The target is a bacterial protein containing a DUF2019 domain. Its binding site is mostly helical, with a few loop residues, and the binder is a 118-residue nanobody.

Target sequence: MTIDEIKIAYRMHATAHGKATMTGDYKAANRSHDELVALVPVMRSFGEAGTAALRELTEDADEAVVCWSATHLLASDEGKALGALEPLARKPGPIGFNAKMVIQQWKKGELPLP

Starting nanobody: EVQLQESGGGLVQAGGSLRLSCAASGSISSNYAMGWYRQAPGKQREVVAVISSSGITDYVDSVKGRFTISRDNAKNTVYLQMNSLKPEDTAVYYCNVWRGPLYKFLEWGKGTLVTVSS

The two are predicted to dock like this:
């Protein structure tokens, strides 16, 4: 897969995960979750190009894409990742709740990252 | 494997209260969150309330101030205290559990019916 193909797939699965979480469509949510987790080692194999792709994804219009990509970016660029997560964490809803938990677990050194 | 069993549903008059319980069998780690969704007749299922293992909560706006989610980690049980019930709260209520902050759902309950009469 190229970096451009990876970014497209990442957006698609993160958007699908966000929608499925809102409605409790757990089979669709889990499928998209597993696809996103599987993309992380592929993105990391591109080195800095993969990190740059995550930074770009943190600026997406879809808050689910931002939450996912900022979470995956934490270990490589904490400042950019927290800058994207903190505004989300102030919002109500499942994505804001996710962002709160990500920040809390990161600061405690307990966040399980791929 | 986690299995979930909801209880506490029933028929109640508007203005009344109910407490839903959801007991999880199996091991639930510090990374698990639990929550309640509901599906009213003819409507799409929606999130109602969620709680992390550390006690972070969130609610849909329509239930804020009326519903309280809590958990007892020793009993692997989540509760939904529903006060000031309205006819629009009539729905099947489902509990769920998911792992990690960017969640993979582990289990979904069978649901418990709440009917609020006017």
């Amino acid at each position: 897969m190229t970096i451009d193909e990876i970014k497209i797939a990442y957006r698609m699965h993160a958007t699908a995960h966000g929608k499925a979480t809102m409605t409790g469509d757990y089979k669709a949510a889990n499928r998209s979750h597993d696809e996103l987790v599987a993309l992380v080692p592929v993105m990391r194999s591109f080195g800095e190009a993969g990190t740059a792709a995550l930074r770009e994804l943190t600026e997406d219009a879809d808050e689910a894409v931002v939450c996912w990509s900022a979470t995956h970016l934490l270990a490589s660029d904490e400042g950019k990742a927290l800058g994207a997560l903190e505004p989300l964490a102030r919002k109500p809803g499942p994505i804001g709740f996710n962002a709160k938990m990500v920040i809390q677990q990161w600061k405690k050194g307990e966040l399980p990252l791929p | 494997e986690v299995q979930l069993q909801e209880s506490g549903g029933g028929l109640v008059q508007a203005g009344g209260s109910l407490r839903l319980s959801c007991a999880a069998s199996g091991s639930i780690s510090s990374n698990y969150a639990m929550g309640w969704y509901r599906q009213a007749p003819g409507k799409q299922r929606e999130v109602v309330a969620v709680i992390s293992s550390s006690g972070i909560t969130d609610y849909v706006d329509s239930v804020k101030g009326r519903f309280t989610i809590s958990r007892d980690n020793a009993k692997n049980t989540v509760y939904l205290q529903m006060n000031s019930l309205k006819p629009e709260d009539t729905a099947v209520y489902y509990c769920n559990v998911w792992r990690g902050p960017l969640y993979k759902f582990l289990e979904w309950g069978k649901g418990t019916l709440v009917t609020v009469s006017s």

Numbering is sequential along each chain and follows no antibody scheme. Initially, the binder's CDR2 loop covers target Phe97, CDR3 reaches from target Met101 past Trp68 to Asn30, and the framework meets target Thr21 to Tyr26.

All structures and binding outcomes here are computed by structure prediction, not measured. Each variant carries replacements in the binder and is compared with the reference, the best design so far, which changes only when a variant improves on it.

## Variant 1: positions 56 and 58

We begin with Ile56→Pro/Asp58→Glu in CDR2. Ile56 rests against target Phe97, Lys100 and Gln104, while Asp58 touches target Pro92 and Phe97 and hydrogen-bonds to the Gly93 backbone. The variant's predicted affinity sinks far below the reference.

Pro56 only grazes the target, and Glu58 trades the hydrogen bond for a salt bridge with target Lys100. Lost packing may outweigh the new charge pair, though the two replacements are not separated.

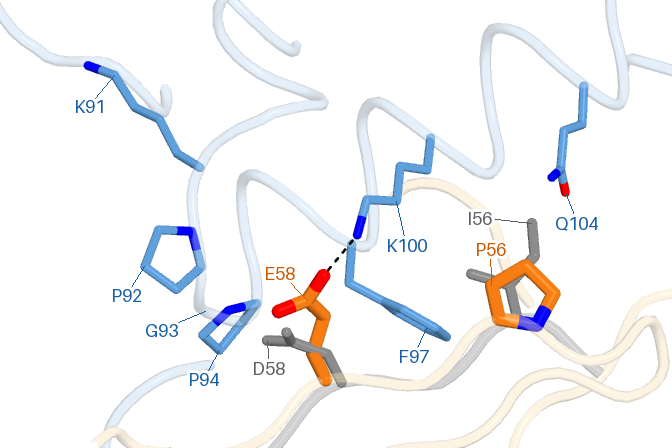
Ile56→Pro/Asp58→Glu near target Gly93, Phe97 and Lys100, with old side chains gray, new ones orange and target residues blue. In every panel, a dashed line is a polar contact in that particular model; only those that persist from model to model count as bonds in the text.

## Variant 2: position 103

Tyr103→Pro alters a CDR3 residue that touches target Asn98 and hydrogen-bonds through its backbone to target His17. The complex is predicted to be tighter than with the reference.

Pro103 keeps that bond and lies against target His17 and Thr21. Proline restricts the backbone, so it may hold the loop in a suitable shape. This variant becomes the reference.

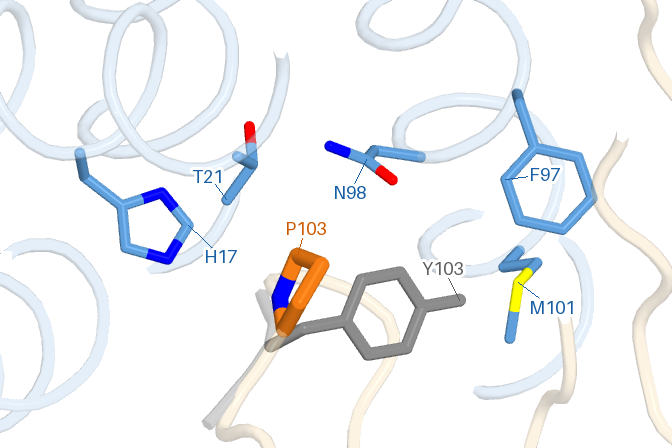
Tyr103→Pro beside target His17, Thr21 and Asn98.

## Variant 3: positions 58, 100, 102 and 104

Next comes Asp58→Ser/Gly100→Pro/Leu102→Phe/Lys104→Tyr. Asp58 bonds to target Gly93, Gly100 brushes target Met101, and Leu102 contacts target Trp68 and Thr71. Lys104 lies on target Asn30 and His33, with a salt bridge to Asp34. Together, the replacements shift predicted binding favorably.

Ser58 keeps the bond, Pro100 settles on target Met101, and Phe102 additionally reaches target Cys67, Asn98 and Val102. Tyr104 retains the packing without the salt bridge. Fuller nonpolar contact is a plausible cause, but no single replacement can take the credit. All four enter the reference.

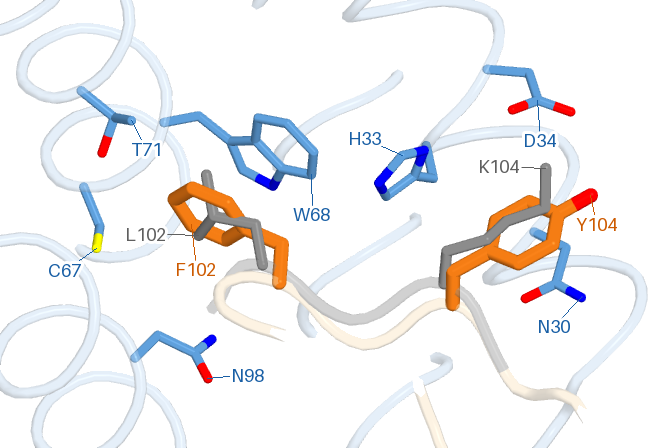
Leu102→Phe/Lys104→Tyr with target Trp68, Thr71, Asn30 and His33.

## Variant 4: position 104

Tyr104→Asn replaces the ring lying on target Asn30 and His33. Predicted affinity falls below the reference.

Asn104 reaches only target His33, suggesting that this short polar side chain covers too little of the helix.

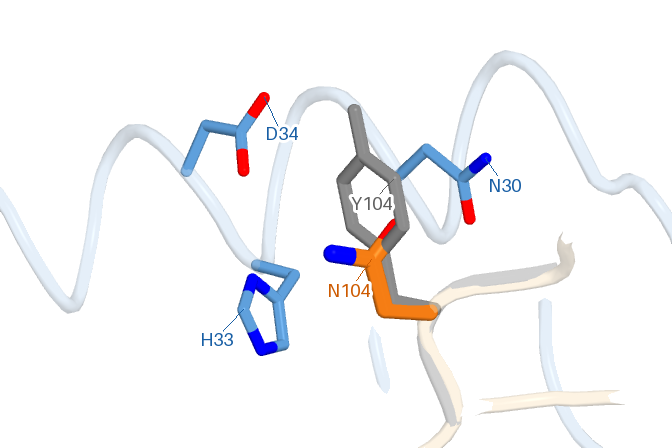
Tyr104→Asn near target Asn30, His33 and Asp34.

## Variant 5: positions 57 and 103 to 105

Consider Thr57→Ala/Pro103→Leu/Tyr104→His/Phe105→Arg. Thr57 skims target Phe97, Pro103 bonds to target His17, and Tyr104 covers target Asn30 and His33. Phe105 sits on target Thr21, Tyr26 and Ala29, its backbone bonded to Asn30. The modelled complex is much looser than with the reference.

Both backbone bonds disappear, His104 hardly meets the target, and Arg105 keeps only target Tyr26. The combination probably unseats this stretch of CDR3.

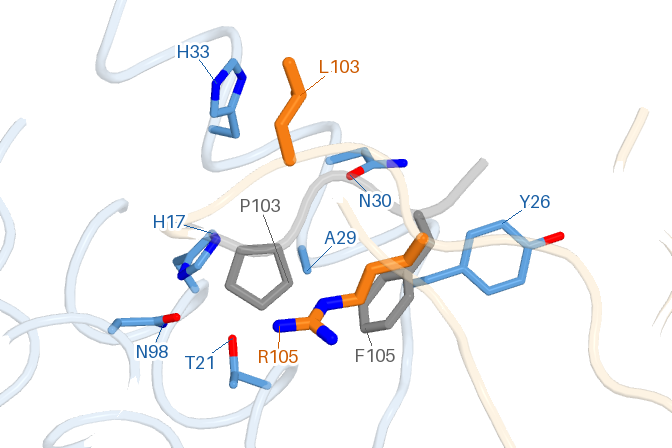
Pro103→Leu/Phe105→Arg around target His17, Tyr26 and Asn30.

## Variant 6: positions 58 and 102

In Ser58→Lys/Phe102→Gln, the original serine bonds to target Gly93, and the phenylalanine nestles among target Cys67, Trp68, Thr71, Asn98 and Val102. The pair leaves predicted binding about where it was.

Lys58 hydrogen-bonds to the backbone of target Ala89 and Lys91. Gln102 gives up much of the packing but bonds to target Cys67 and Thr71. Both may be neutral, or a gain may offset a loss.

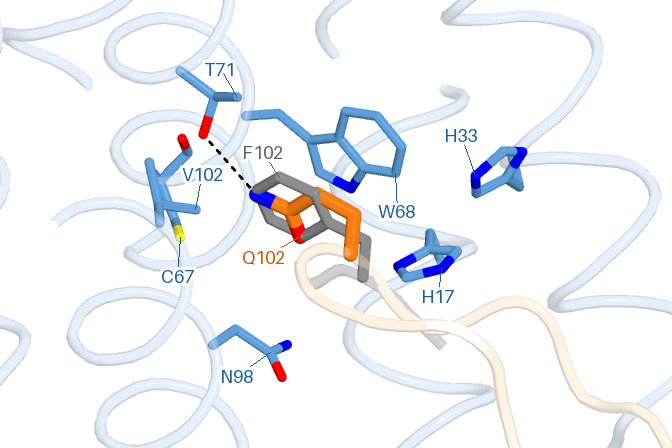
Phe102→Gln among target Cys67, Trp68 and Thr71.

## Variant 7: position 54

Ser54→Asp changes a CDR2 residue that hydrogen-bonds to target Gln104. Predicted affinity stays roughly level with the reference.

Asp54 forms a salt bridge with target Lys108 instead. One polar contact replaces another, apparently to little effect.

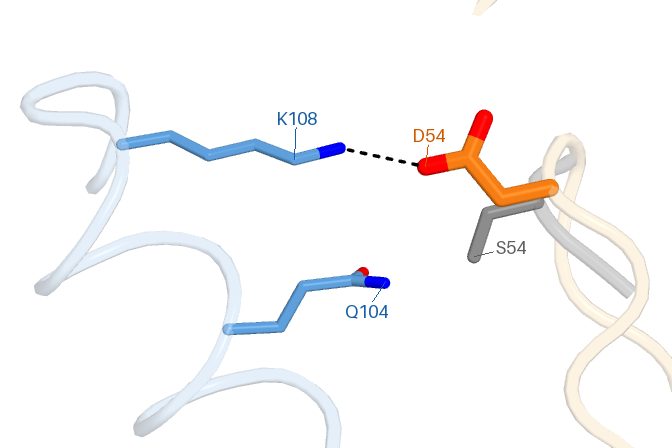
Ser54→Asp with target Gln104 and Lys108.

## Variant 8: position 57

Thr57→Val swaps a hydroxyl for a methyl on a residue that just skims target Phe97. The modelled complex is about as tight as with the reference.

Val57 is equally peripheral, which probably explains the indifference.

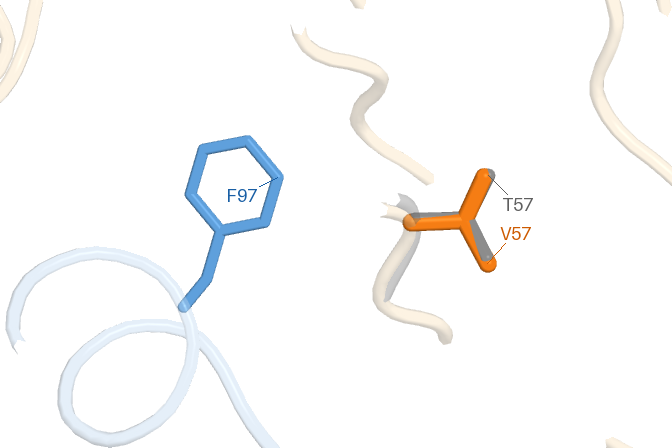
Thr57→Val near target Phe97.

## Variant 9: positions 103 and 104

Pro103→Gly/Tyr104→Ile alters the proline against target His17 and Thr21 and the tyrosine on target Asn30 and His33. Predicted binding shifts very unfavorably.

Ile104 keeps both neighbors, but Gly103 loses the packing and the bond to target His17. A more flexible loop may contribute, although glycine is not tested alone.

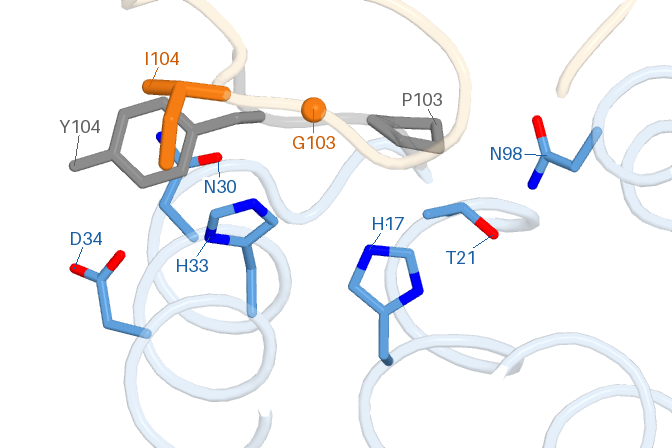
Pro103→Gly/Tyr104→Ile near target His17, Thr21, Asn30 and His33.

## Variant 10: position 54

Ser54→Ala removes the hydroxyl from the serine bonded to target Gln104. Expected affinity remains close to the reference.

Ala54 makes no lasting contact, so that hydrogen bond seems dispensable.

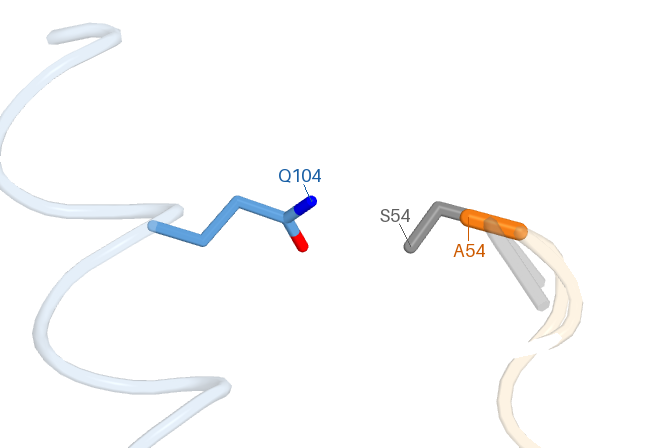
Ser54→Ala beside target Gln104.

## Variant 11: position 54

Ser54→Lys puts a long, positive side chain in place of the same partner of target Gln104. The complex is predicted to be far looser than with the reference.

Lys54 touches target Glu110, while distant binder contacts with target His17, Thr21 and Met22 vanish. Since alanine and aspartate are tolerated, the lost bond is an unlikely cause. Lysine's length, or its charge near target Lys108, may displace the binder.

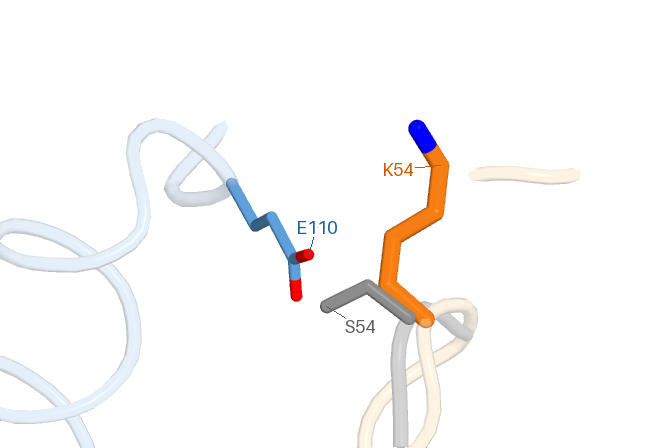
Ser54→Lys near target Glu110, with the old binder laid onto the new pose.

## Variant 12: positions 50, 52, 57 and 102

Now take Val50→Thr/Ser52→Asp/Thr57→Ile/Phe102→Trp. Val50 and Ser52 contact target Phe97, Thr57 skims it, and Phe102 occupies the patch around target Trp68. The set shifts predicted binding unfavorably.

Thr50 and Ile57 keep similar contacts, but Asp52 loses target Phe97, and Trp102 retains only target Trp68 and Thr71. Charge beside a nonpolar surface or an oversized ring could be responsible.

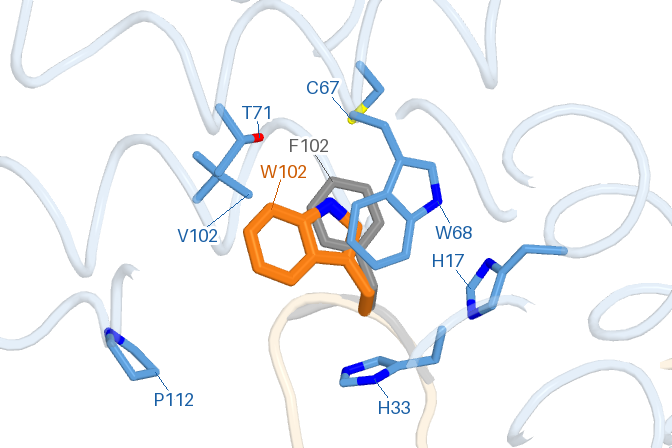
Phe102→Trp among target Cys67, Trp68, Thr71 and Val102.

## Variant 13: positions 58 and 98

Ser58→Lys/Trp98→Phe changes the serine bonded to target Gly93 and the CDR3 tryptophan lying on target Phe97 and Met101. Predicted affinity rises above the reference.

Lys58 again bonds to the backbone of target Ala89 and Lys91, and lies along Gly93, Gly96 and Phe97. Its long chain and terminal amine suit a surface offering backbone carbonyls. The smaller Phe98 stays on target Phe97. Neither replacement is tested alone, and both enter the reference.

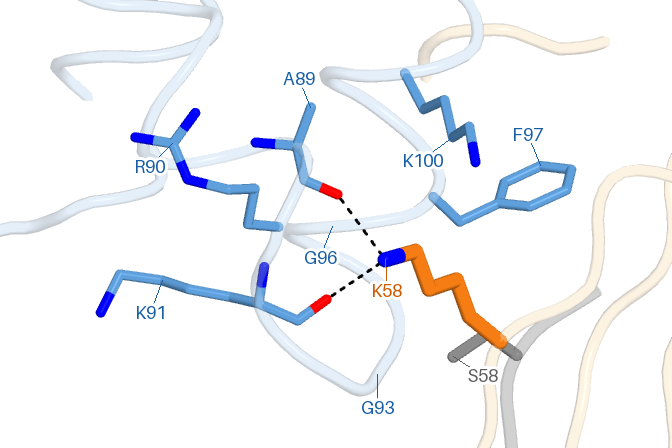
Ser58→Lys with target Ala89, Lys91, Gly93 and Phe97.

## Variant 14: positions 98 and 101 to 103

Phe98→Tyr/Pro101→Val/Phe102→Tyr/Pro103→Phe reworks CDR3. Phe98 touches target Phe97, Pro101 touches target Met101 and Val102, Phe102 sits by target Trp68, and Pro103 meets target His17 and Thr21. The modelled complex is looser than with the reference.

Phe103 takes over the patch at target Trp68, Tyr102 moves toward target His33 and Pro112, and Tyr98 leaves target Phe97 for Asn98. Losing both prolines may permit this less favorable arrangement.

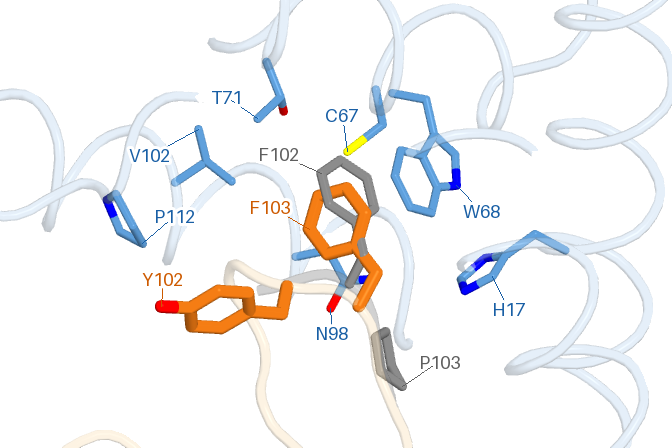
Phe102→Tyr/Pro103→Phe around target His17, Trp68 and Pro112.

## Variant 15: positions 101 and 104

Pro101→Lys/Tyr104→Asp introduces two charges. Pro101 rests on target Met101 and Val102, while Tyr104 covers target Asn30 and His33 and, in this reference, hydrogen-bonds to Asp34. Predicted binding suffers greatly.

The variant cannot be placed reliably, so its contacts are unknown. Lysine on a nonpolar patch and aspartate near target Asp34 are both plausible liabilities.

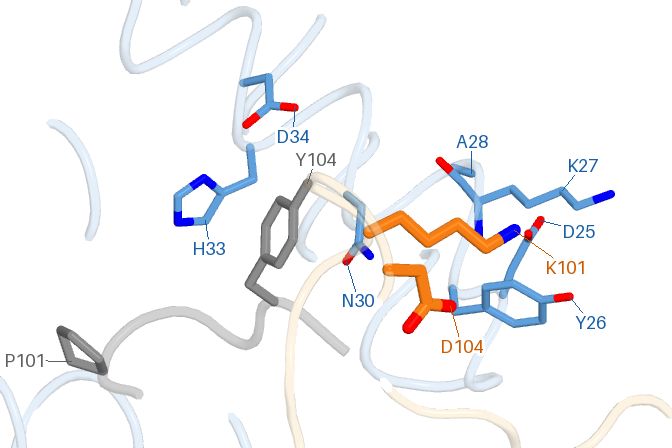
Pro101→Lys/Tyr104→Asp laid onto the earlier design's pose, near target Asn30, His33 and Asp34.

## Variant 16: positions 102 and 105

Phe102→Tyr/Phe105→Leu changes the rings lying by target Trp68 and on target Thr21, Tyr26 and Ala29. Predicted affinity drops far below the reference.

Tyr102 keeps its packing and adds hydrogen bonds to target Cys67, Trp68 and Thr71, whereas Leu105 loses target Thr21 and Ala29. Either that loss or the cost of burying a hydroxyl could matter. Extra hydrogen bonds do not guarantee improvement.

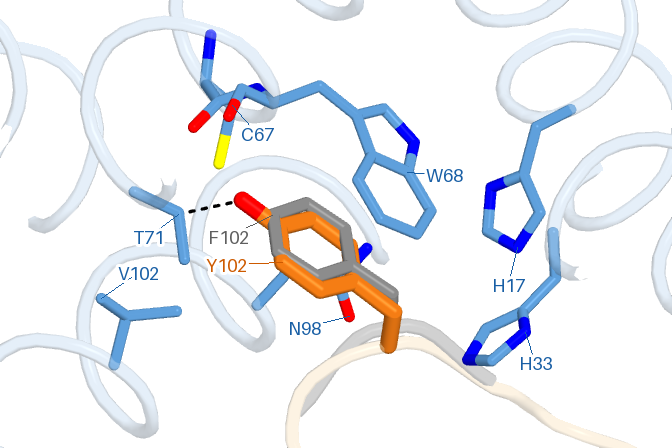
Phe102→Tyr among target Cys67, Trp68 and Thr71.

## Variant 17: positions 51, 54, 98 and 104

In Ile51→Val/Ser54→Ala/Phe98→Tyr/Tyr104→Phe, Ile51 grazes target Phe97 and Phe98 rests on it, while Ser54 and Tyr104 bond to target Gln104 and Asp34, respectively. The complex is expected to be much looser than with the reference.

Val51 and Ala54 make no stable contact, Tyr98 stays on target Phe97, and Phe104 keeps only target Asn30. Binder Arg45 also loses its bonds to target Thr23 and Gly24. Ala54 alone was tolerated earlier, so the other replacements are likelier causes.

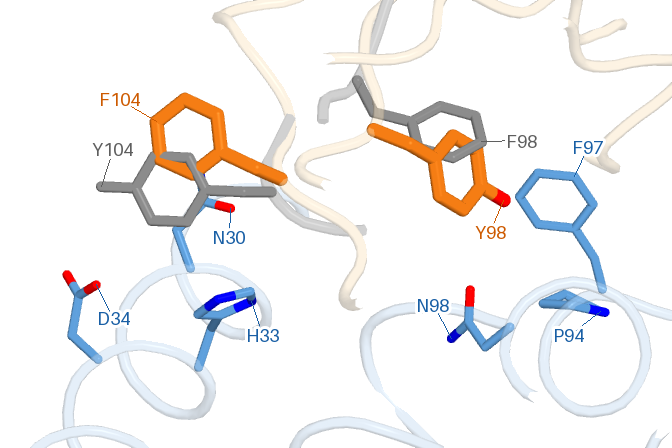
Phe98→Tyr/Tyr104→Phe with target Phe97, Asn30, His33 and Asp34.

## The resulting design

Variant 13 is the best overall, with a confidently modelled interface and far better predicted binding than the start. Its net changes are Asp58→Lys/Trp98→Phe/Gly100→Pro/Leu102→Phe/Tyr103→Pro/Lys104→Tyr.

Final sequence: EVQLQESGGGLVQAGGSLRLSCAASGSISSNYAMGWYRQAPGKQREVVAVISSSGITKYVDSVKGRFTISRDNAKNTVYLQMNSLKPEDTAVYYCNVFRPPFPYFLEWGKGTLVTVSS

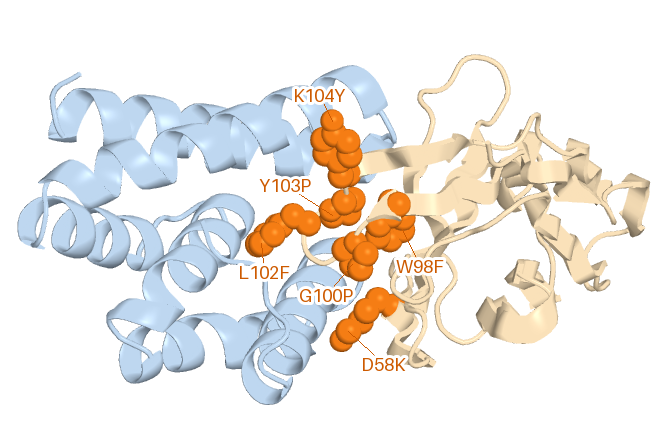
The final complex, with the target pale blue, the binder pale orange and side chains that differ from the start as orange spheres.

The predictions favor a proline-rich, aromatic CDR3: binder Pro100 and Pro101 on target Met101, Phe102 by target Trp68, Pro103 at target His17, Tyr104 along target Asn30 to Asp34, and Phe105 by target Tyr26. Single replacements support Pro103 and Tyr104, while the rest are inferred from combinations. The favored design also covers target Phe97 with nonpolar binder Val50, Ile56 and Phe98, extends Lys58 to the backbone of target Ala89 and Lys91, and keeps the framework against target Thr21 to Tyr26.

Binder position 54 tolerates serine, alanine or aspartate, and 57 threonine or valine. The predictions argue against lysine at 54 and asparagine at 104 and, less directly, against proline at 56, new charges in CDR3, or giving up Pro103 or Phe105.